# Nanobody variants against a Bacteroidota phosphatidylinositol kinase

Target, a Bacteroidota phosphatidylinositol kinase (possibly a single domain): MRKAIVYCHDTEAGLLEESTPGRGYTFTYDKQYMMDRTHDPVSLTMPFREEPYQSGYLFPVFTNMLPEGANRKIVCRSWRLDEKDFFGLLLKIATHDTIGAITVKEVES

Starting nanobody (VHH): QLQLVESGGGLVQAGGSMRLSCAASRNIDTYNLGWHRQAPGKQRELVAKIDGLYTNYADSVKGRFTISRDNTKNTVYLQMNSLKVEDTAVYYCAAWRNILEENYWGQGTQVTVSS

Folding the sequences together gives this model.
Amino acid sequence: MRKAIVYCHDTEAGLLEESTPGRGYTFTYDKQYMMDRTHDPVSLTMPFREEPYQSGYLFPVFTNMLPEGANRKIVCRSWRLDEKDFFGLLLKIATHDTIGAITVKEVES
Amino acid sequence: QLQLVESGGGLVQAGGSMRLSCAASRNIDTYNLGWHRQAPGKQRELVAKIDGLYTNYADSVKGRFTISRDNTKNTVYLQMNSLKVEDTAVYYCAAWRNILEENYWGQGTQVTVSS
């Protein structure tokens, strides 16, 4: 199982968990983050709620952050990553200097 | 478990400077970090924190104290300048992650400011 903290505008927004590589994903909003009315959800498709979101594939808000096509091949080659390991790729590219407000940092398990 | 160990405290004259260090037992990149203090007979209070890109200071220390971090050394610092007798306290390093409900504290280091 791999875990990551998802930050929005550098504030802890939630926890992203991979239970089974490529197949099992959970996103849980931080309660404190949701209670602050100045904060936005990570995606309009994932409104605030206390119940975890569950998916059989990495949530689109995160996969949409990933490079595509030739750029994906270049990045994966540079980092020696499997192109199908979307979670692993996310952890490499979204730790710093992301497009938009979201960053993602791995938590030791 | 994240372990935090403070150092650098001691006796200093009013107007002087002192730098506290807090060594973490592992990587601190995903942690919010802070310094708190507790004077005799008083409640523990936040002195300074790093929360993402934001730093915040208690009003009583603004302009005199600076918090910083060095992730390569897993260390948090508190630079204290223009020290006052009222800064006398035990200073505690703290690290926390809200979503994981994790809070860690060091053992504390005594800072005594004499007039």
């Amino acid at each position: 199982m791999r875990k990551a903290i998802v930050y929005c505008h550098d504030t802890e927004a939630g926890l992203l968990e991979e239970s089974t590589p490529g197949r099992g994903y959970t996103f849980t909003y931080d309660k404190q983050y949701m209670m602050d009315r100045t904060h936005d959800p990570v995606s309009l498709t994932m409104p605030f709620r206390e119940e975890p979101y569950q998916s059989g594939y990495l949530f689109p808000v995160f996969t949409n952050m990933l490079p595509e096509g030739a750029n994906r091949k270049i990045v994966c080659r540079s980092w020696r990553l499997d192109e199908k390991d979307f979670f692993g790729l996310l952890l490499k590219i979204a730790t710093h200097d992301t497009i938009g407000a979201i960053t993602v940092k791995e938590v030791e398990s | 478990q994240l372990q935090l160990v403070e150092s650098g405290g001691g006796l200093v004259q009013a107007g002087g400077s002192m730098r506290l260090s807090c060594a973490a037992s592992r990587n601190i990149d995903t942690y919010n970090l802070g310094w708190h203090r507790q004077a005799p007979g008083k409640q523990r209070e936040l002195v300074a924190k790093i929360d993402g890109l934001y730093t915040n200071y208690a009003d009583s220390v603004k302009g005199r104290f600076t918090i910083s971090r060095d992730n390569t050394k897993n260390t948090v610092y508190l630079q204290m300048n223009s020290l006052k007798v009222e800064d006398t306290a035990v200073y505690y390093c703290a690290a926390w992650r809200n979503i994981l409900e994790e809070n860690y504290w060091g053992q504390g280091t005594q800072v005594t400011v004499s007039s």

Residues are numbered sequentially along each chain, without an antibody scheme. The site spanned target strand residues I5, Y7, T11 to L15 and K105, with nearby loop residues including D10, D30 and V107. The binder's CDR1 loop met Y7, E12 and K105, its CDR2 lay against D10, and its CDR3 reached E12, D30 and the hydrophobic I5, L15 and V107.

Nothing was measured in a lab: every structure was predicted, and every effect was judged by computation.

## 1. N32Y, I99N and L100W

With N32Y, I99N and L100W, the nanobody was predicted to bind far worse than the start, and it could not be placed reliably. Binder N32 had hydrogen-bonded to target E12, while I99 and L100 had covered the target's hydrophobic patch. A polar asparagine and two bulky rings may have fitted poorly there, though their effects could not be separated.

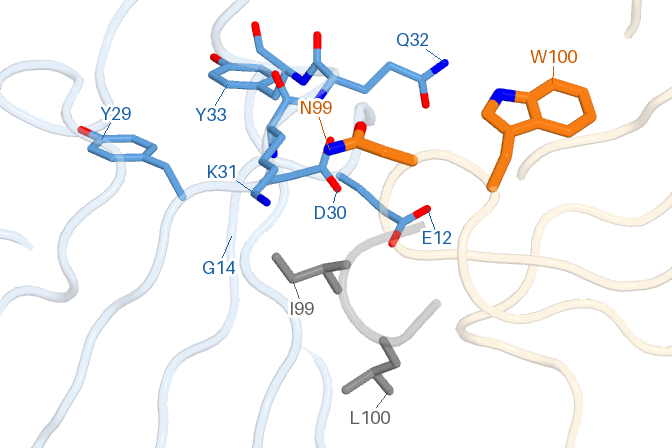
I99N and L100W overlaid on the earlier pose near target E12, G14 and D30, with old side chains gray, new ones orange and target residues blue. These views use one predicted model apiece and draw its polar contacts as dashes; only those that persist from model to model count as bonds in the text.

## 2. T30D and L53K

T30D and L53K made the modelled interaction much weaker than the start's and left the binding geometry uncertain. Binder T30 had rested against target K105 and made a backbone hydrogen bond to Y7, and binder L53 had touched target D10. Both new charges looked complementary to those neighbors, so simple charge pairing did not explain the result.

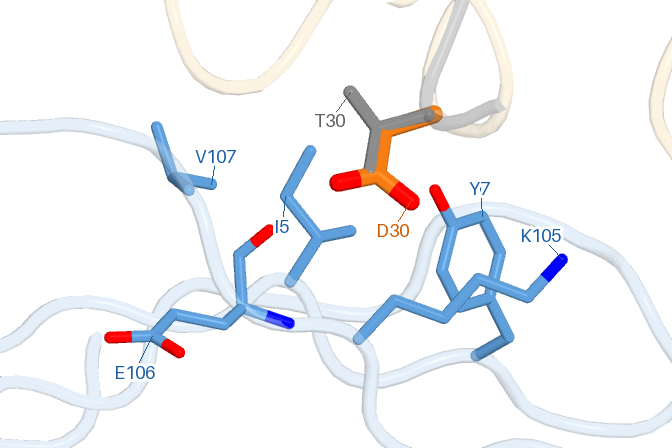
T30D overlaid on the earlier pose, beside target Y7 and K105.

## 3. L53N, R97N and I99M

Combining L53N, R97N and I99M was predicted to impair binding severely relative to the start. No dependable complex emerged. Binder R97 and I99 had both leaned on target I5. Asparagine lacks arginine's long aliphatic stem, and methionine is more flexible than isoleucine, so the packing around I5 may have loosened.

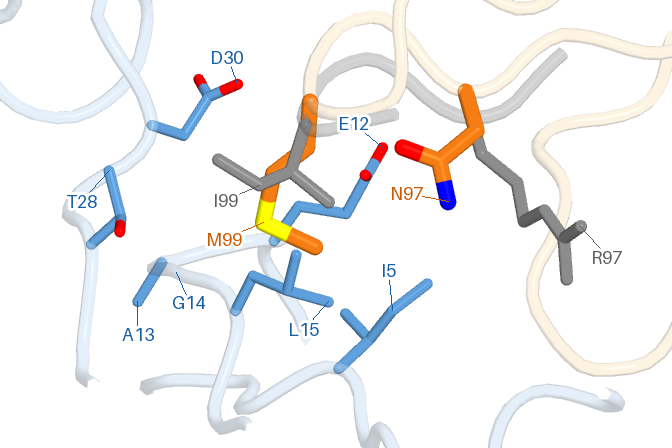
I99M and R97N laid onto the earlier pose near target I5, L15 and D30.

## 4. G52A and R97Y

The variant carrying G52A and R97Y was predicted to bind far more weakly than the start, with no trustworthy placement. Binder G52 had only grazed target D10, but glycine permits backbone shapes that alanine disfavors. Either that restriction or a rigid ring beside target I5 could have been responsible.

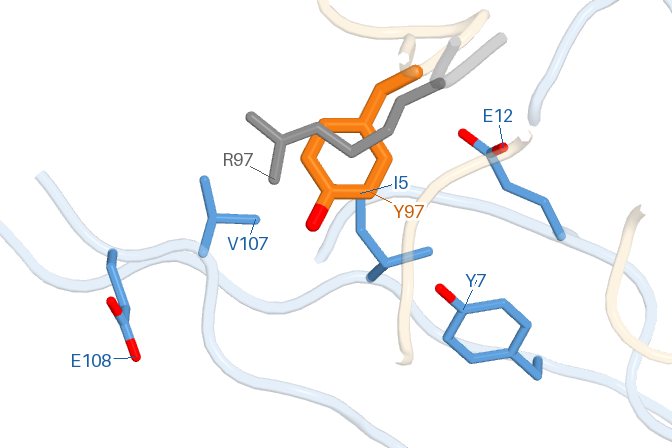
R97Y with target I5, Y7 and V107.

## 5. R97K and L100V

R97K with L100V weakened the modelled interaction greatly against the start, and the pose was unresolved. Both edits preserved chemical class but shortened the side chain. Binder R97 had reached target I5, and L100 had reached target L15 and V107, suggesting that length or shape mattered at one or both positions.

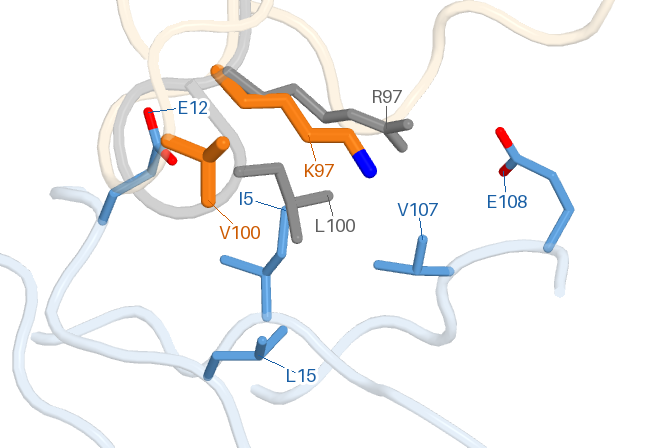
R97K and L100V superimposed on the earlier pose near target I5, L15 and V107.

## 6. Y54N, R97K and I99L

Y54N, R97K and I99L gave a design predicted to bind much worse than the start. Its contacts could not be read reliably. Binder Y54 had merely brushed target H9, whereas I99 had nestled among target I5, G14, L15 and D30. Leucine's different branching may have fitted poorly, but the recurring R97K was equally suspect.

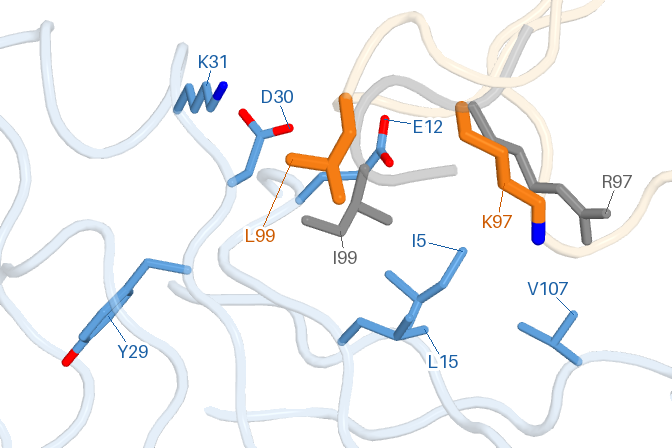
I99L and R97K on the earlier pose, with target I5, L15 and D30.

## 7. I99L and L100N

Pairing I99L with L100N was predicted to impair binding heavily, so the start remained the running best. No credible arrangement was found. In the earlier geometry, binder N100 would have presented an amide to target L15 and V107, whose side chains cannot replace its hydrogen bonds to water.

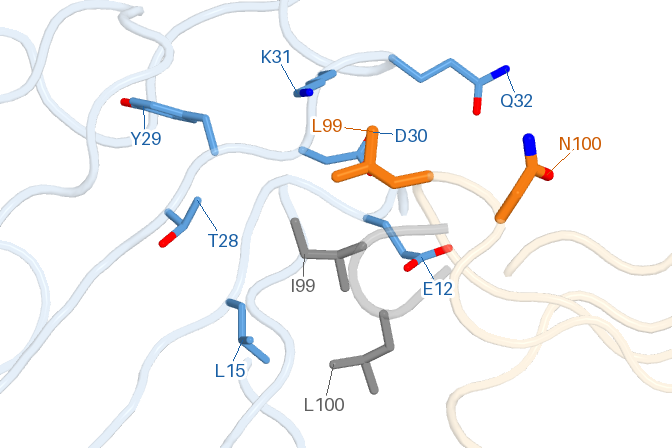
I99L and L100N overlaid on the earlier pose near target E12, L15 and D30.

## 8. L53G and I99V

With L53G and I99V, the nanobody was predicted to bind more tightly than the start, and it became the running best. Where binder L53 had simply rested against target D10, G53 formed a hydrogen bond between the two backbones, perhaps because glycine let the loop settle differently.

The smaller V99 kept its contacts with target I5, G14 and D30 and its backbone hydrogen bond to E12. It traded packing against L15 for E12 and lost the backbone bond to D30. Either edit could have supplied the gain.

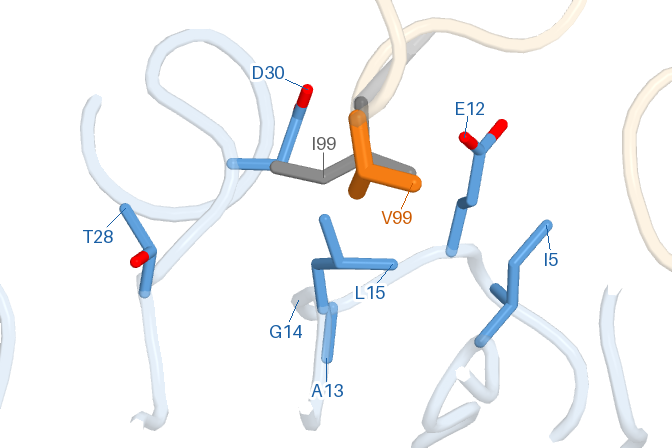
I99V among target I5, E12, G14 and D30.

## 9. R26K and R97K

Adding R26K and R97K to the running best made the modelled interaction far weaker, with no reliable pose. Binder R26 had only skimmed target E108, while R97 had formed a salt bridge with E108 and lain against I5. Lysine retained the charge, so arginine's reach or its broad guanidinium group may have mattered.

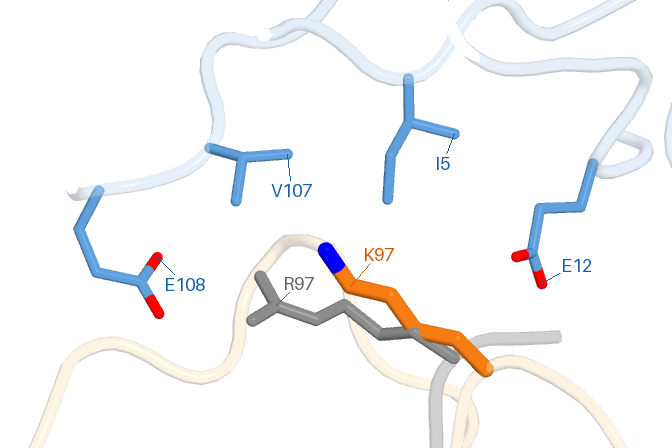
R97K laid onto the earlier pose near target I5 and E108.

## 10. D29I, D51E and N98R

D29I, D51E and N98R together were predicted to improve binding, and all three were carried forward. Binder R98 kept the backbone hydrogen bond that N98 had made to target E12. It added salt bridges to E12 and D30, a hydrogen bond to the E12 backbone, and packing against D30 and Q32.

Binder I29 gave up the salt bridge to target K105, and position 51 had no steady contact before or after. A long cation between two target carboxylates seemed the likeliest source of the gain, although N98R was not tested alone.

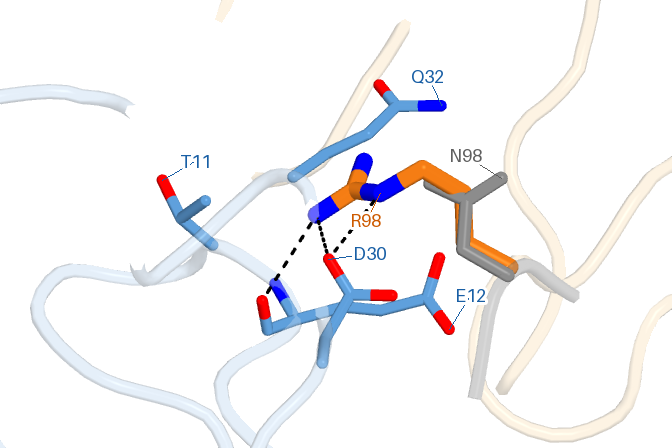
N98R with target E12, D30 and Q32.

## 11. T30F and G53Y

The T30F and G53Y variant was predicted to bind much more weakly than the running best. Binder F30 kept threonine's contacts and added packing against target Y7, while Y53 pressed against target H9 and D10. However, the pose shifted, and binder L100 exchanged target L15 for I5. The rings may have gained local contacts by pushing the nanobody out of a better overall fit.

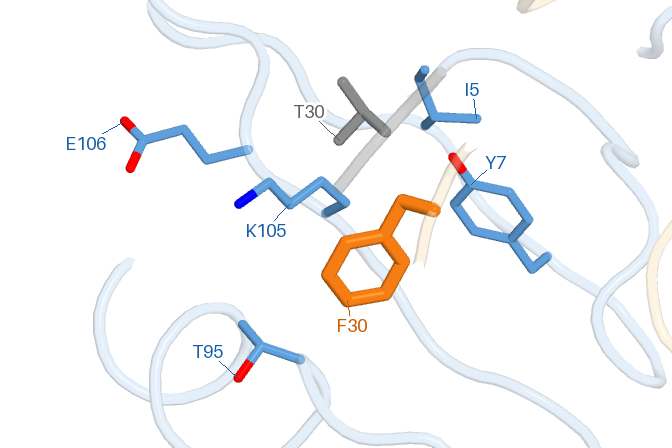
T30F beside target I5, Y7 and K105.

## 12. I29L, N32R and R98N

After I29L, N32R and R98N, the modelled interaction was weaker than the running best's. Binder R32 formed a salt bridge with target E12, touched Y7 and hydrogen-bonded to the D10 backbone. Binder N98 kept its backbone bond to target E12 and hydrogen-bonded to Q32, but both of R98's salt bridges were gone. Position 29 stayed marginal. An arginine at 32 apparently could not replace the one at 98.

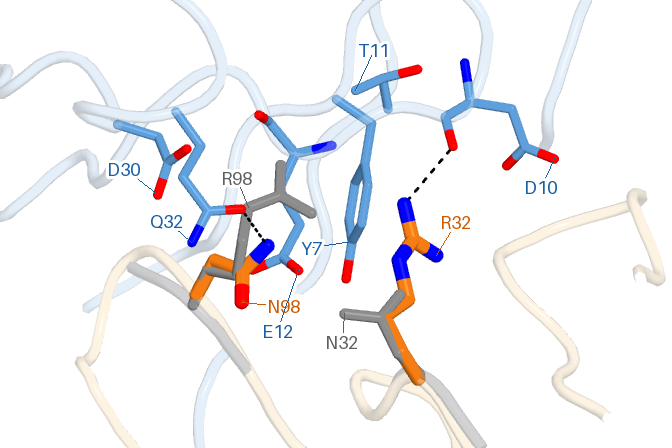
R98N and N32R with target Y7, E12, D30 and Q32.

## 13. Y54I and L100K

Y54I and L100K were predicted to impair binding sharply relative to the running best, and the complex was poorly defined. Binder Y54 had made only glancing contact with target H9 and T11. A charged K100 beside the nonpolar target L15 and V107 was a plausible cause, though a cost from losing the tyrosine could not be excluded.

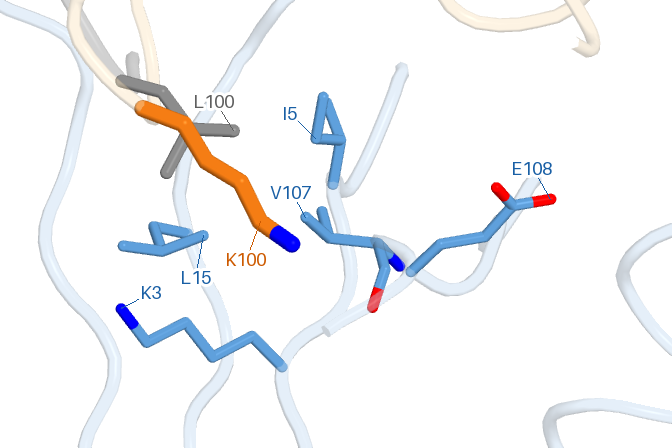
L100K superimposed on the earlier pose near target I5, L15 and V107.

## 14. V99S and L100V

With V99S and L100V, the design was predicted to bind far worse than the running best. Binder S99 gained a hydrogen bond to target E12 and still touched I5, but lost G14, L15 and D30. Binder V100 still met target L15 and V107, while R98 lost its salt bridge to target E12. The new polar bond evidently did not repay these losses.

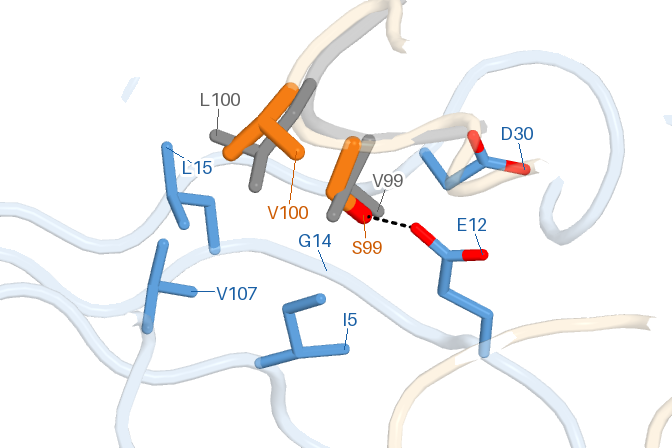
V99S and L100V among target I5, E12, L15 and V107.

## 15. E51D and E101D

E51D and E101D made the modelled interaction stronger, giving a new running best. The restored binder D51 sat near the like charge of target E12, and position 101 had no steady contact either way, so direct contacts did not explain the gain.

Elsewhere, binder G53 regained its backbone bond to target D10, Y54 settled against D10, and V99 against target E12. Binder R98 lost its hydrogen bond to the E12 backbone. The shorter side chains may have acted indirectly, through loop shape.

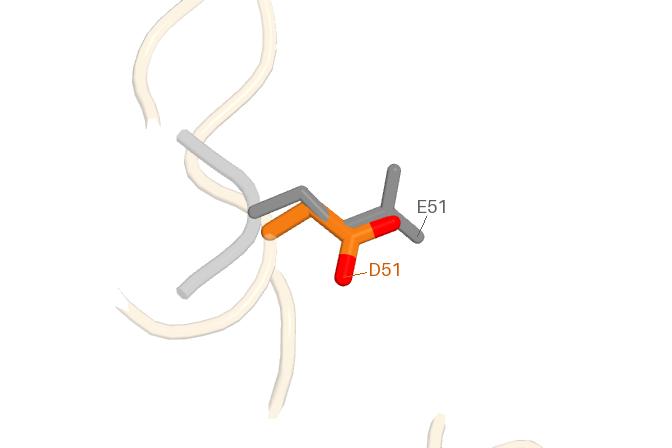
E51D, with no target residue close enough to be drawn.

## 16. D51E and D101G

The variant with D51E and D101G was predicted to bind more weakly than the running best. The close approach of like charges at target E12 disappeared, and binder R97 gained a salt bridge to target E108. However, binder Y54 lost its hydrogen bond to the target H9 backbone and its contact with D10. This again suggested an effect on how CDR2 sat, without separating positions 51 and 101.

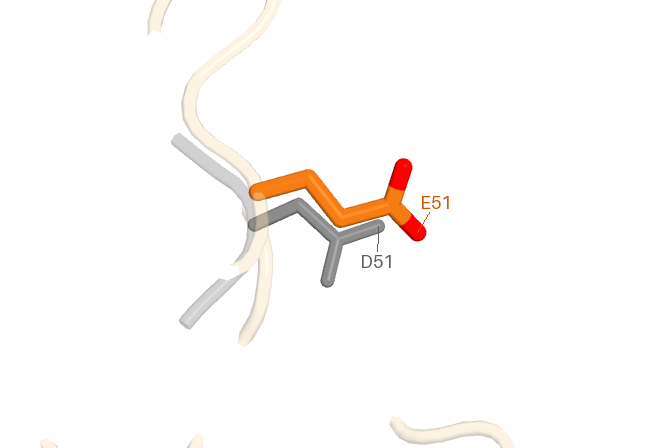
D51E, with no target residue within drawing range.

## 17. R26A and R97K

R26A and R97K left the modelled interaction far weaker than the running best's. Binder A26 lost a faint contact with target S109, and K97 still touched target I5. The nanobody shifted, however, and its G53 and Y54 lost their hydrogen bonds to the target backbone at D10 and H9. R97 may have helped to set the overall orientation, although it was never edited alone.

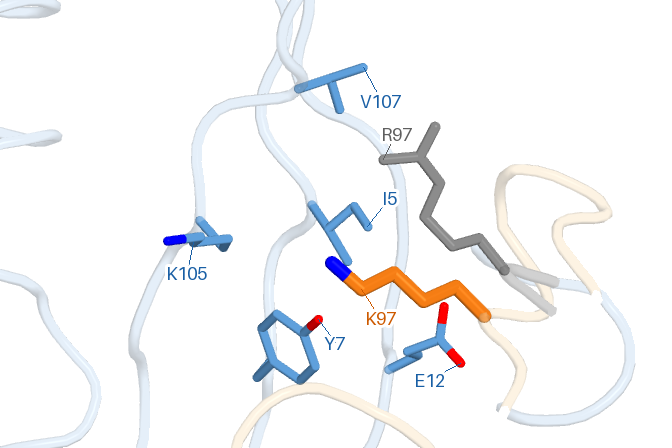
R97K with target I5, Y7 and V107.

## The best design and what the target wants

Variant 15 was the best overall and was predicted to bind far better than the start. It differed from the start by D29I, L53G, N98R, I99V and E101D.

Final nanobody: QLQLVESGGGLVQAGGSMRLSCAASRNIITYNLGWHRQAPGKQRELVAKIDGGYTNYADSVKGRFTISRDNTKNTVYLQMNSLKVEDTAVYYCAAWRRVLDENYWGQGTQVTVSS

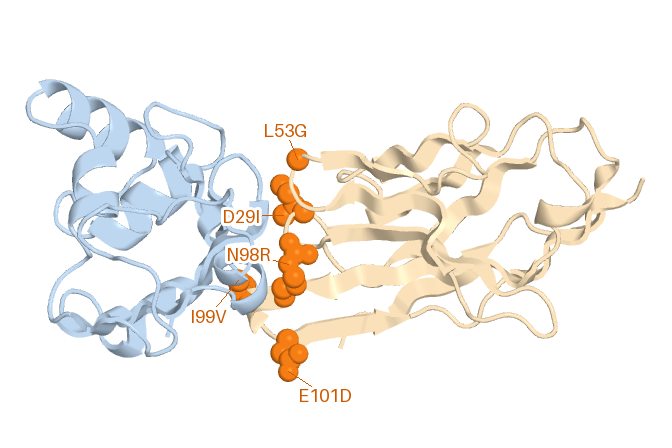
The final complex, with the target pale blue, the binder pale orange and the side chains that differ from the start as orange spheres.

The predictions favored an interface centered on binder positions 97 to 100. They preferred arginine at 97 against target I5, and arginine at 98 pairing with target E12 and D30. Position 99 suited a compact, branched hydrophobic residue such as valine, with its backbone bonded to target E12. Position 100 suited leucine, covering target L15 and V107.

Around this core, the favored design used binder G53 and Y54 to hydrogen-bond to the target backbone at D10 and H9. A small T30 lay against target K105, and a neutral, polar N32 bonded to target E12. Aspartates at binder 51 and 101 were favored as a pair, for reasons the contacts left unclear.

The predictions disfavored variants that replaced R97, even with lysine, or that put polar side chains at 99 or 100, valine or tryptophan at 100, or aromatic rings at 30 and 53. Because every variant combined edits, these preferences for individual positions remain inferences.